# Mutating a minibinder against the ribosomal silencing factor RsfS

The target is RsfS from Methylacidiphilum.

Target sequence: MSQRKAIRKHKAVLDIVLNKIDPFPPTSSHTALERDNLKLAQRCKTIILEKKGLDPLILDLRQISSFVDFFVVCTATSEPHLKALAFELEKKIREEFHLEPIHIEGSSKSHWIIIDYGPLLIHVFTEKERAFYELEKLWGDAPVL

Starting binder: MSEEEKEEIVEKFKEKLKKVKGPTFRDIYDVLAEELDKVDDPEVKRMLRMAFLEEYAEIRDPKRKRKKR

Modelled complex:
Amino acid sequence: MSQRKAIRKHKAVLDIVLNKIDPFPPTSSHTALERDNLKLAQRCKTIILEKKGLDPLILDLRQISSFVDFFVVCTATSEPHLKALAFELEKKIREEFHLEPIHIEGSSKSHWIIIDYGPLLIHVFTEKERAFYELEKLWGDAPVL
Amino acid sequence: MSEEEKEEIVEKFKEKLKKVKGPTFRDIYDVLAEELDKVDDPEVKRMLRMAFLEEYAEIRDPKRKRKKR
Repeated sequence: MSQRKAIRKHKAVLDIVLNKIDPFPPTSSHTALERDNLKLAQRCKTIILEKKGLDPLILDLRQISSFVDFFVVCTATSEPHLKALAFELEKKIREEFHLEPIHIEGSSKSHWIIIDYGPLLIHVFTEKERAFYELEKLWGDAPVL
Repeated sequence: MSEEEKEEIVEKFKEKLKKVKGPTFRDIYDVLAEELDKVDDPEVKRMLRMAFLEEYAEIRDPKRKRKKR
């Protein structure tokens, strides 16, 4: 029961964090929520660097989308490292922000793992896959933080 | 490019995204990349990026129905 209860509580918290689904935020509490997502993105950069991930960056999508605030993008040096980075990000975000992902795509074998927290998506690539997709170039209108 | 032409490009793109079977982010991202390669107009590129993120949000939460303002 405790695990099932924690999952339901986490989903309810995530629904609150996804308040962007509503038409327009009316108050400074929306501004505080946006700052929390930026704080989450900035913390992701730090976690990635601590675990030897390469070239982390934040794409700021707030002027492009009402549904997604940030992409965090980074490079793993190998398939095992890709898996380890994704695992560590999930662990630290759960411990520090009490968030679970809505959805995770990919695996170490796919060379691109996406961790979706709603307003923030984390993209972990191997080097060849990052060079191929060039997310930061394709989203060139988004400021890099 | 006329506004009608811009809107037609975006609507055709949305239709392509809806045809992707069991869509992952990666699957529909390939469609976006192809469309952005065909277009030089910066405003159309912006519209395609906005439409992509909107369609992805629908895909990840298909039960959501939103009342507009």

All structures and binding effects here are computed, and none has been tested experimentally.

## E54S

E54S leaves predicted affinity about the same, and the starting binder remains the current lead. In binder helix 3, serine rests against target Phe67 as glutamate did, suggesting that this contact needs neither length nor charge.

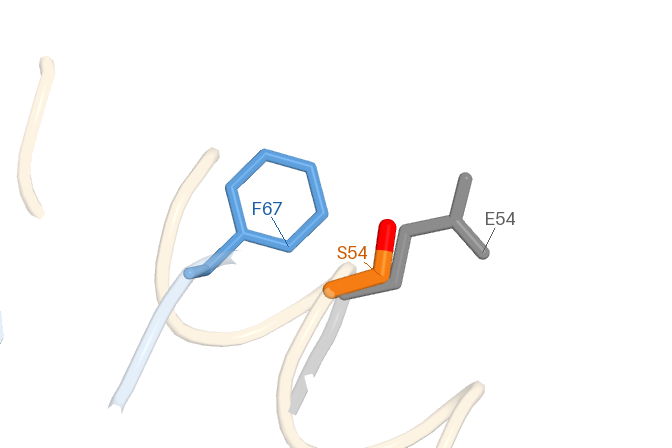
E54S beside target Phe67, with the old side chain gray, the new one orange and the target blue. Throughout, dashed lines are the polar contacts of just the one model drawn; the discussion ignores those that don't recur across predictions.

## Y56L

With Y56L, predicted affinity decreases. Tyr56, in helix 3, hydrogen-bonds to target Asp116 and lies against Leu121. Leucine has no hydroxyl to offer and only grazes target Val68 and Leu121. Neighboring contacts also lapse, so the tyrosine probably helps seat the helix.

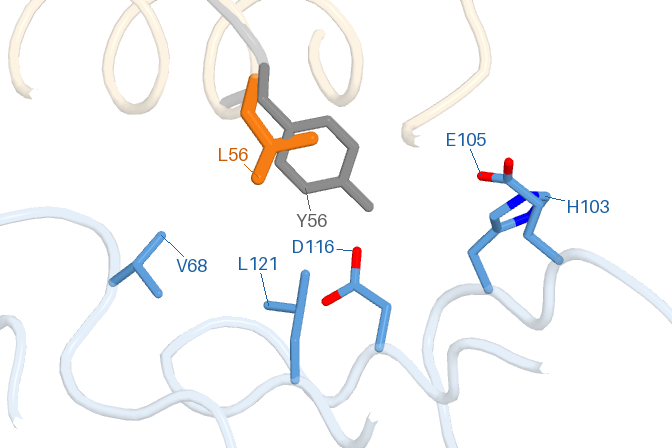
Y56L with target Val68, Asp116 and Leu121.

## F25M, E54I, R66G, R69K

Combining F25M, E54I, R66G and R69K has a strongly negative predicted effect. Phe25, in binder helix 2, nestles among target Phe71, Trp112, Ile114, Leu121 and His123; of these, methionine keeps only Ile114. Ile54 still meets target Phe67, Gly66 loses it, and the binder shifts. Losing the aromatic ring is a plausible cause, though it is not isolated.

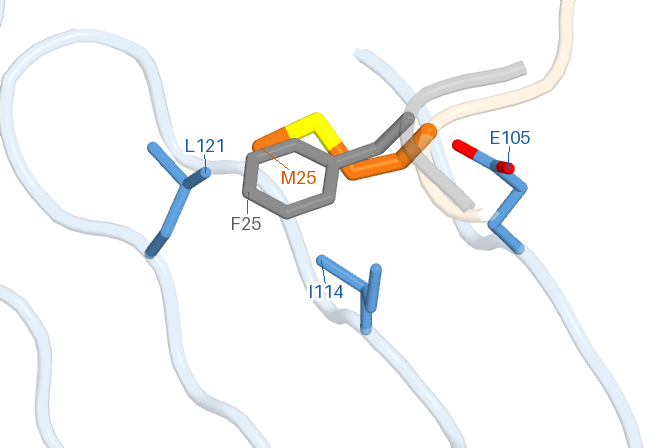
F25M near target Glu105, Ile114 and Leu121, with the old binder overlaid on the new pose.

## E54K, R64K, R66Y, R69L

The design carrying E54K, R64K, R66Y and R69L scores level with the current lead, which stays. The pose moves and binder position 66 leaves target Phe67, while Lys54 keeps touching it despite the charge reversal. The binder's C-terminal end appears to contribute little.

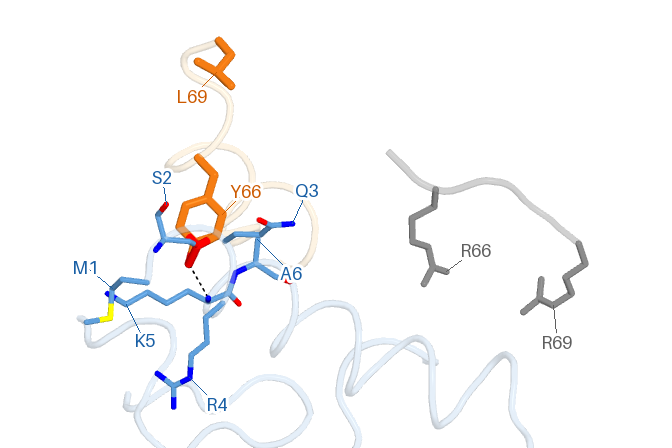
R66Y and R69L near target Met1 through Ala6, with the old binder overlaid on the new pose.

## F52Y

F52Y is expected to reduce affinity sharply. Either ring at this helix 3 position lies against target Trp139, so the contacts do not explain the drop. The added hydroxyl may be poorly accommodated in nonpolar surroundings.

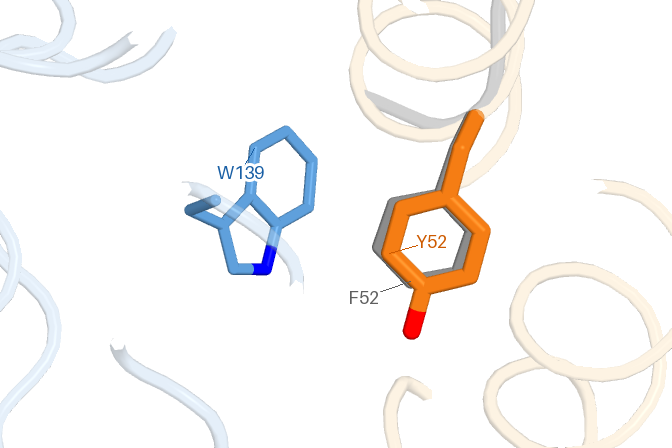
F52Y beside target Trp139.

## F25L, Y29R, L53F, K68R

Together, F25L, Y29R, L53F and K68R score far below the current lead. Leu25 gives up most of the hydrophobic pocket, and Arg29 loses target Tyr133, Leu135 and Leu138. In a shifted pose, Phe53 reaches target Trp112 and His123, formerly partners of binder Phe25. This reshuffling of the nonpolar interface seems unfavorable, but no single mutation can be blamed.

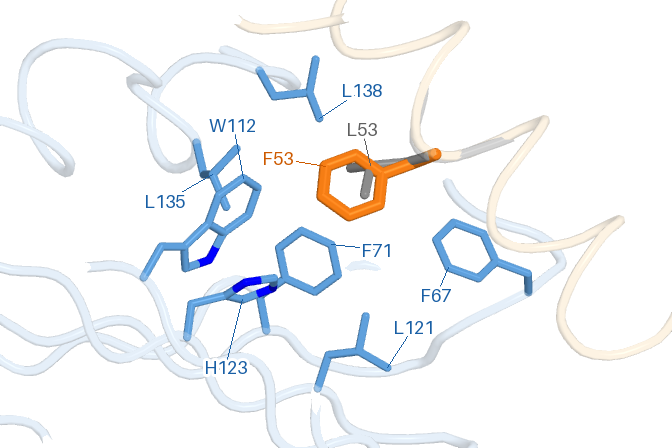
L53F among target Phe71, Trp112 and His123, with the old binder overlaid on the new pose.

## L53K

For L53K, predicted affinity decreases steeply. Leu53, in helix 3, fits against target Ser65, Val68, Phe71 and Trp139. Lysine hydrogen-bonds to the target's Ile64 backbone but loses Val68 and Phe71, and binder Leu32 and Arg49 part from Trp139. The new bond probably cannot repay placing a charge in a greasy pocket.

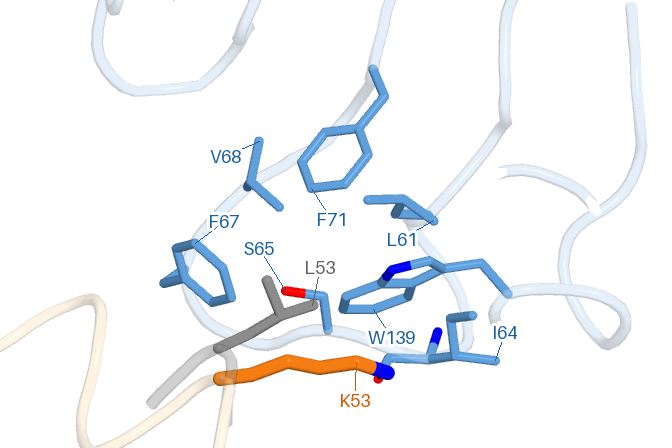
L53K with target Ile64, Val68, Phe71 and Trp139.

## L53Y, A57V, R60M, R66P

The predicted effect of L53Y, A57V, R60M and R66P is strongly negative. Tyr53 keeps leucine's partners and adds target Leu61, while Val57 and Pro66 still touch target Phe67. Met60, however, cannot reproduce arginine's salt bridge to target Asp116 or its hydrogen bonds to the Phe67 and Gly118 backbone. That loss, crowding at position 53, or both may be responsible.

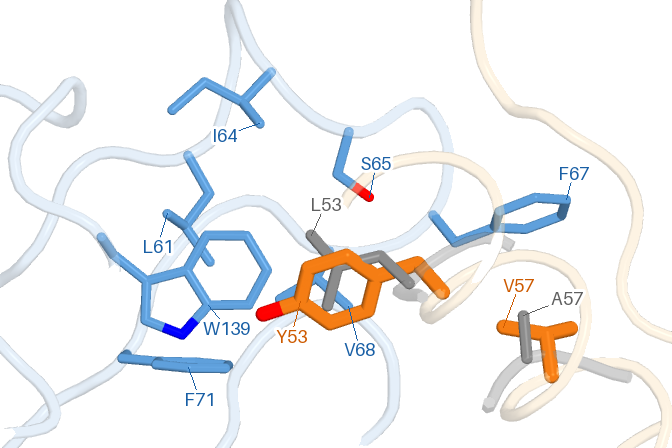
L53Y and A57V with target Leu61, Phe67, Phe71 and Trp139.

## E54R, A57S, R60T, R69A

The set E54R, A57S, R60T and R69A is expected to reduce affinity. Arg54 and Ser57 stay on target Phe67, but the short Thr60 merely brushes target Ile102 and Asp116. Losing the polar network of binder Arg60 is again a likely contributor.

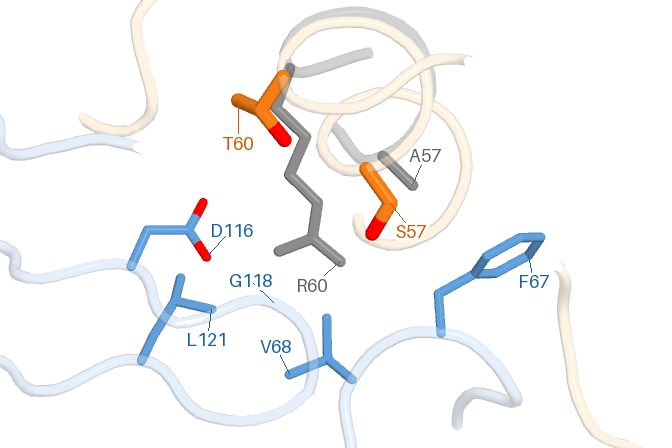
R60T and A57S near target Phe67, Asp116 and Gly118.

## R69K

R69K has a neutral predicted effect and is not kept. Neither residue at the binder's tail settles against the target.

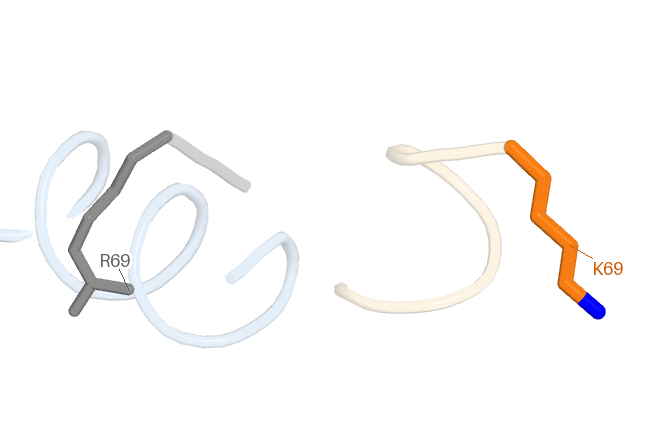
R69K, with the old binder overlaid on the new pose and no target residue close enough to draw.

## R26N, F52W, Y56K, R69W

With R26N, F52W, Y56K and R69W, the design scores far below the current lead. It cannot be placed reliably, so its contacts are unknown. In the current lead, Arg26 of helix 2 forms a salt bridge with target Glu129, hydrogen-bonds to Tyr133 and the Ser110 backbone, and leans on Trp112. Asparagine is probably too short for this role, but the changes at binder Phe52 and Tyr56 are also suspects.

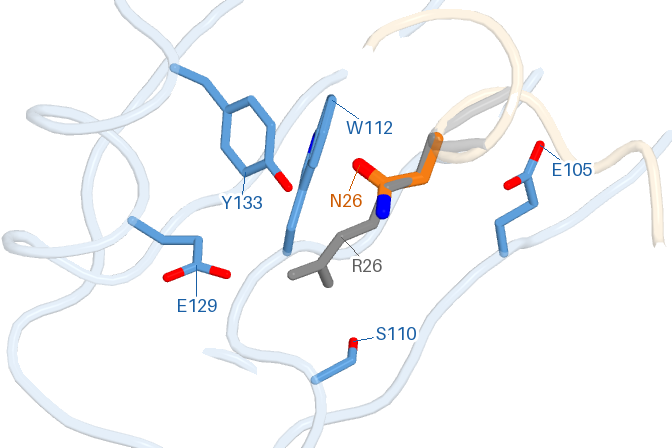
R26N near target Trp112, Glu129 and Tyr133, with the variant overlaid on the earlier pose.

## R46K

Predicted affinity holds steady with R46K, and the current lead stands. Arginine in helix 3 hydrogen-bonds to the target's Gln63 backbone, whereas lysine only skims that residue. The bond looks dispensable.

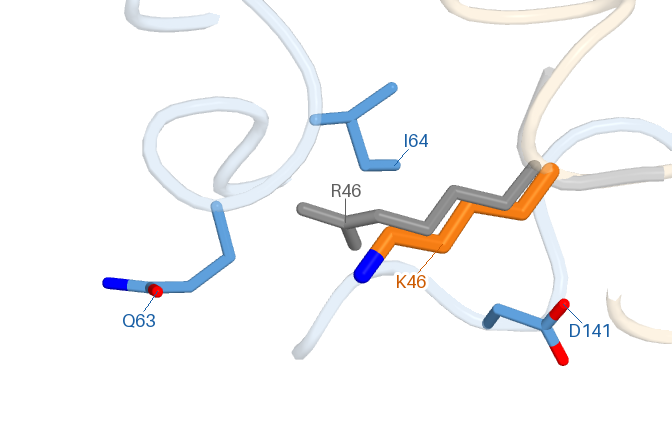
R46K near target Gln63, Ile64 and Asp141.

## D30Y

D30Y scores about even with the current lead and is not adopted. Aspartate in helix 2 hardly reaches target Tyr133, while tyrosine both rests on it and hydrogen-bonds to it. Added contact evidently need not bring a predicted gain.

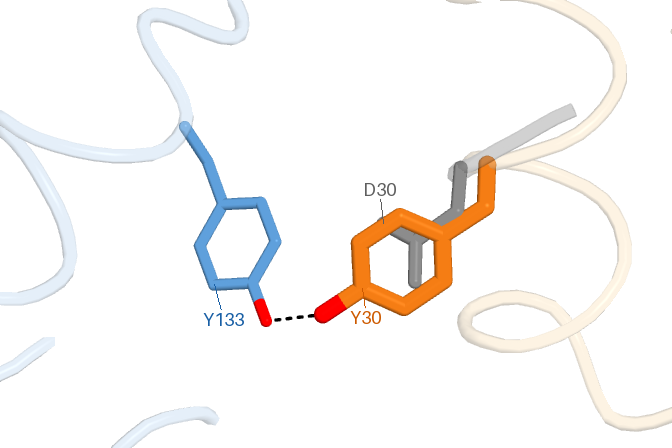
D30Y beside target Tyr133.

## Y29V

Y29V is expected to enhance affinity and becomes the current lead. Valine in helix 2 keeps target Trp112 and Tyr133 but gives up Leu135 and Leu138, while binder Leu53 gains target Ile64. The contacts alone do not explain the improvement; a compact side chain may let the helices settle more comfortably.

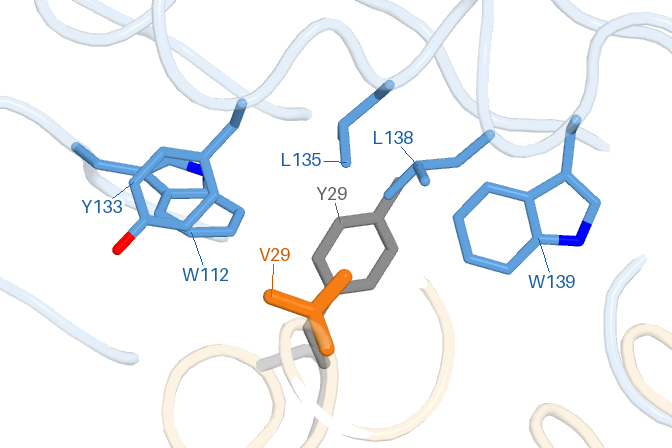
Y29V among target Trp112, Tyr133, Leu135 and Leu138.

## F25L, R46Y, R49Y, R64L

Adding F25L, R46Y, R49Y and R64L decreases predicted affinity greatly, and no dependable pose emerges. Besides removing the ring of binder Phe25, the mutations replace Arg49 of helix 3, which pairs with target Asp141, hydrogen-bonds to the Leu138 backbone and lies along Trp139. Either loss could matter.

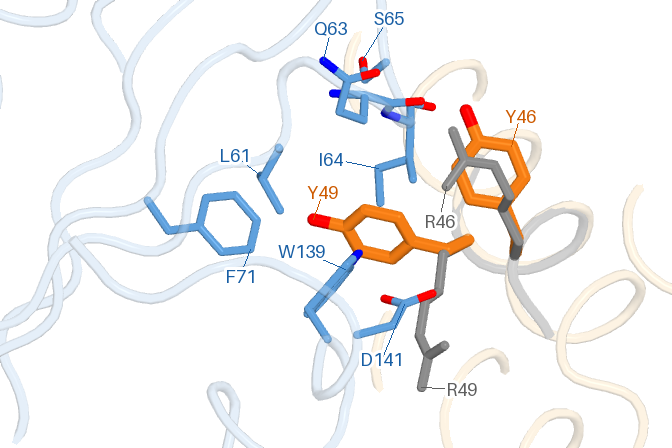
R49Y and R46Y near target Gln63, Trp139 and Asp141, with the variant overlaid on the earlier pose.

## K19E, R26M, V29W, R49Q

The design with K19E, R26M, V29W and R49Q scores far below the current lead. Met26 and Gln49 retain some packing but forfeit the salt bridges to target Glu129 and Asp141. Trp29 regains target Leu135 and Leu138 while losing Trp112, and the pose shifts; Glu19 stays off the interface. Lost charge pairing and renewed bulk at position 29 are both plausible causes.

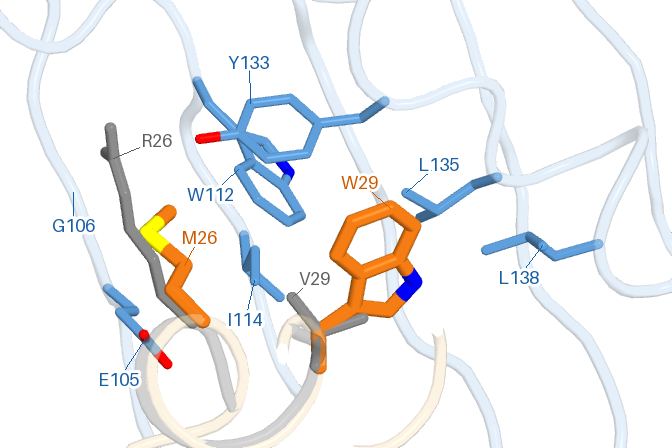
R26M and V29W near target Glu105, Trp112 and Tyr133, with the old binder overlaid on the new pose.

## D30H, L32F, E58G, K63R

With D30H, L32F, E58G and K63R, predicted affinity increases, making this the current lead. In helix 2, His30 packs against and hydrogen-bonds to target Tyr133, and Phe32 extends leucine's Trp139 contact to target Leu138. Gly58 makes no lasting contact, and Arg63 only grazes target Asn19 and Lys20. Since D30Y made similar contacts without benefit, the broader nonpolar face of Phe32 is an attractive explanation, though untested alone.

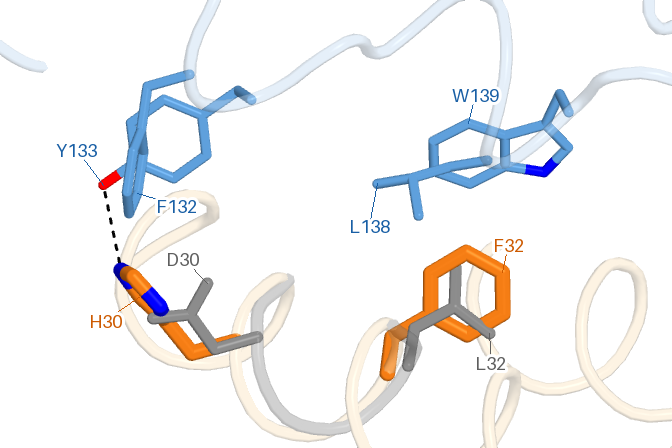
L32F and D30H with target Tyr133, Leu138 and Trp139.

## What the predictions favor

The best design carries Y29V, D30H, L32F, E58G and K63R. It scores far above the start and has a confidently modeled interface.

Final binder: MSEEEKEEIVEKFKEKLKKVKGPTFRDIVHVFAEELDKVDDPEVKRMLRMAFLEEYAGIRDPRRKRKKR

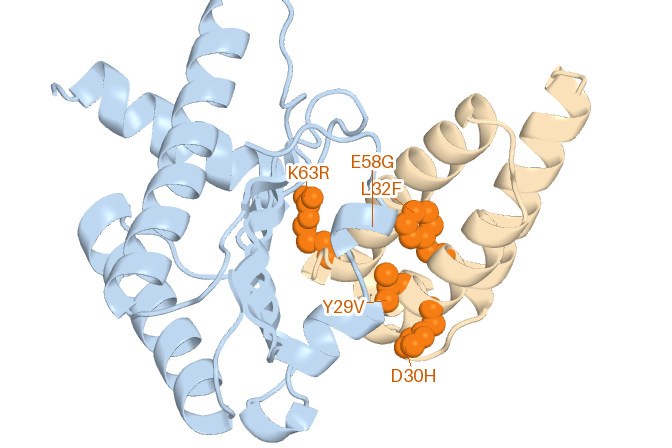
The final complex, with the target pale blue, the binder pale orange and the mutated side chains as orange spheres.

The predictions favor a closely fitted nonpolar center: binder Phe25 in the pocket lined by target Phe71, Trp112 and Ile114, Leu53 against target Val68 and Phe71, and Phe52 on target Trp139. A small hydrophobic residue suits binder position 29, and Phe32 and His30 belong to a favorable combination.

Around this center, they favor long, positive side chains facing the target's acids: binder Arg26 with Glu129, Arg49 with Asp141, and Arg60 with Asp116, which also accepts a hydrogen bond from binder Tyr56. Evidence for these arginines and Phe25 comes only from combined mutations.

Binder positions 46 and 54 and the C-terminal end appear tolerant. The predictions argue against a charge at position 53, a hydroxyl on Phe52, leucine in place of Tyr56, and adding bulk merely to gain contacts.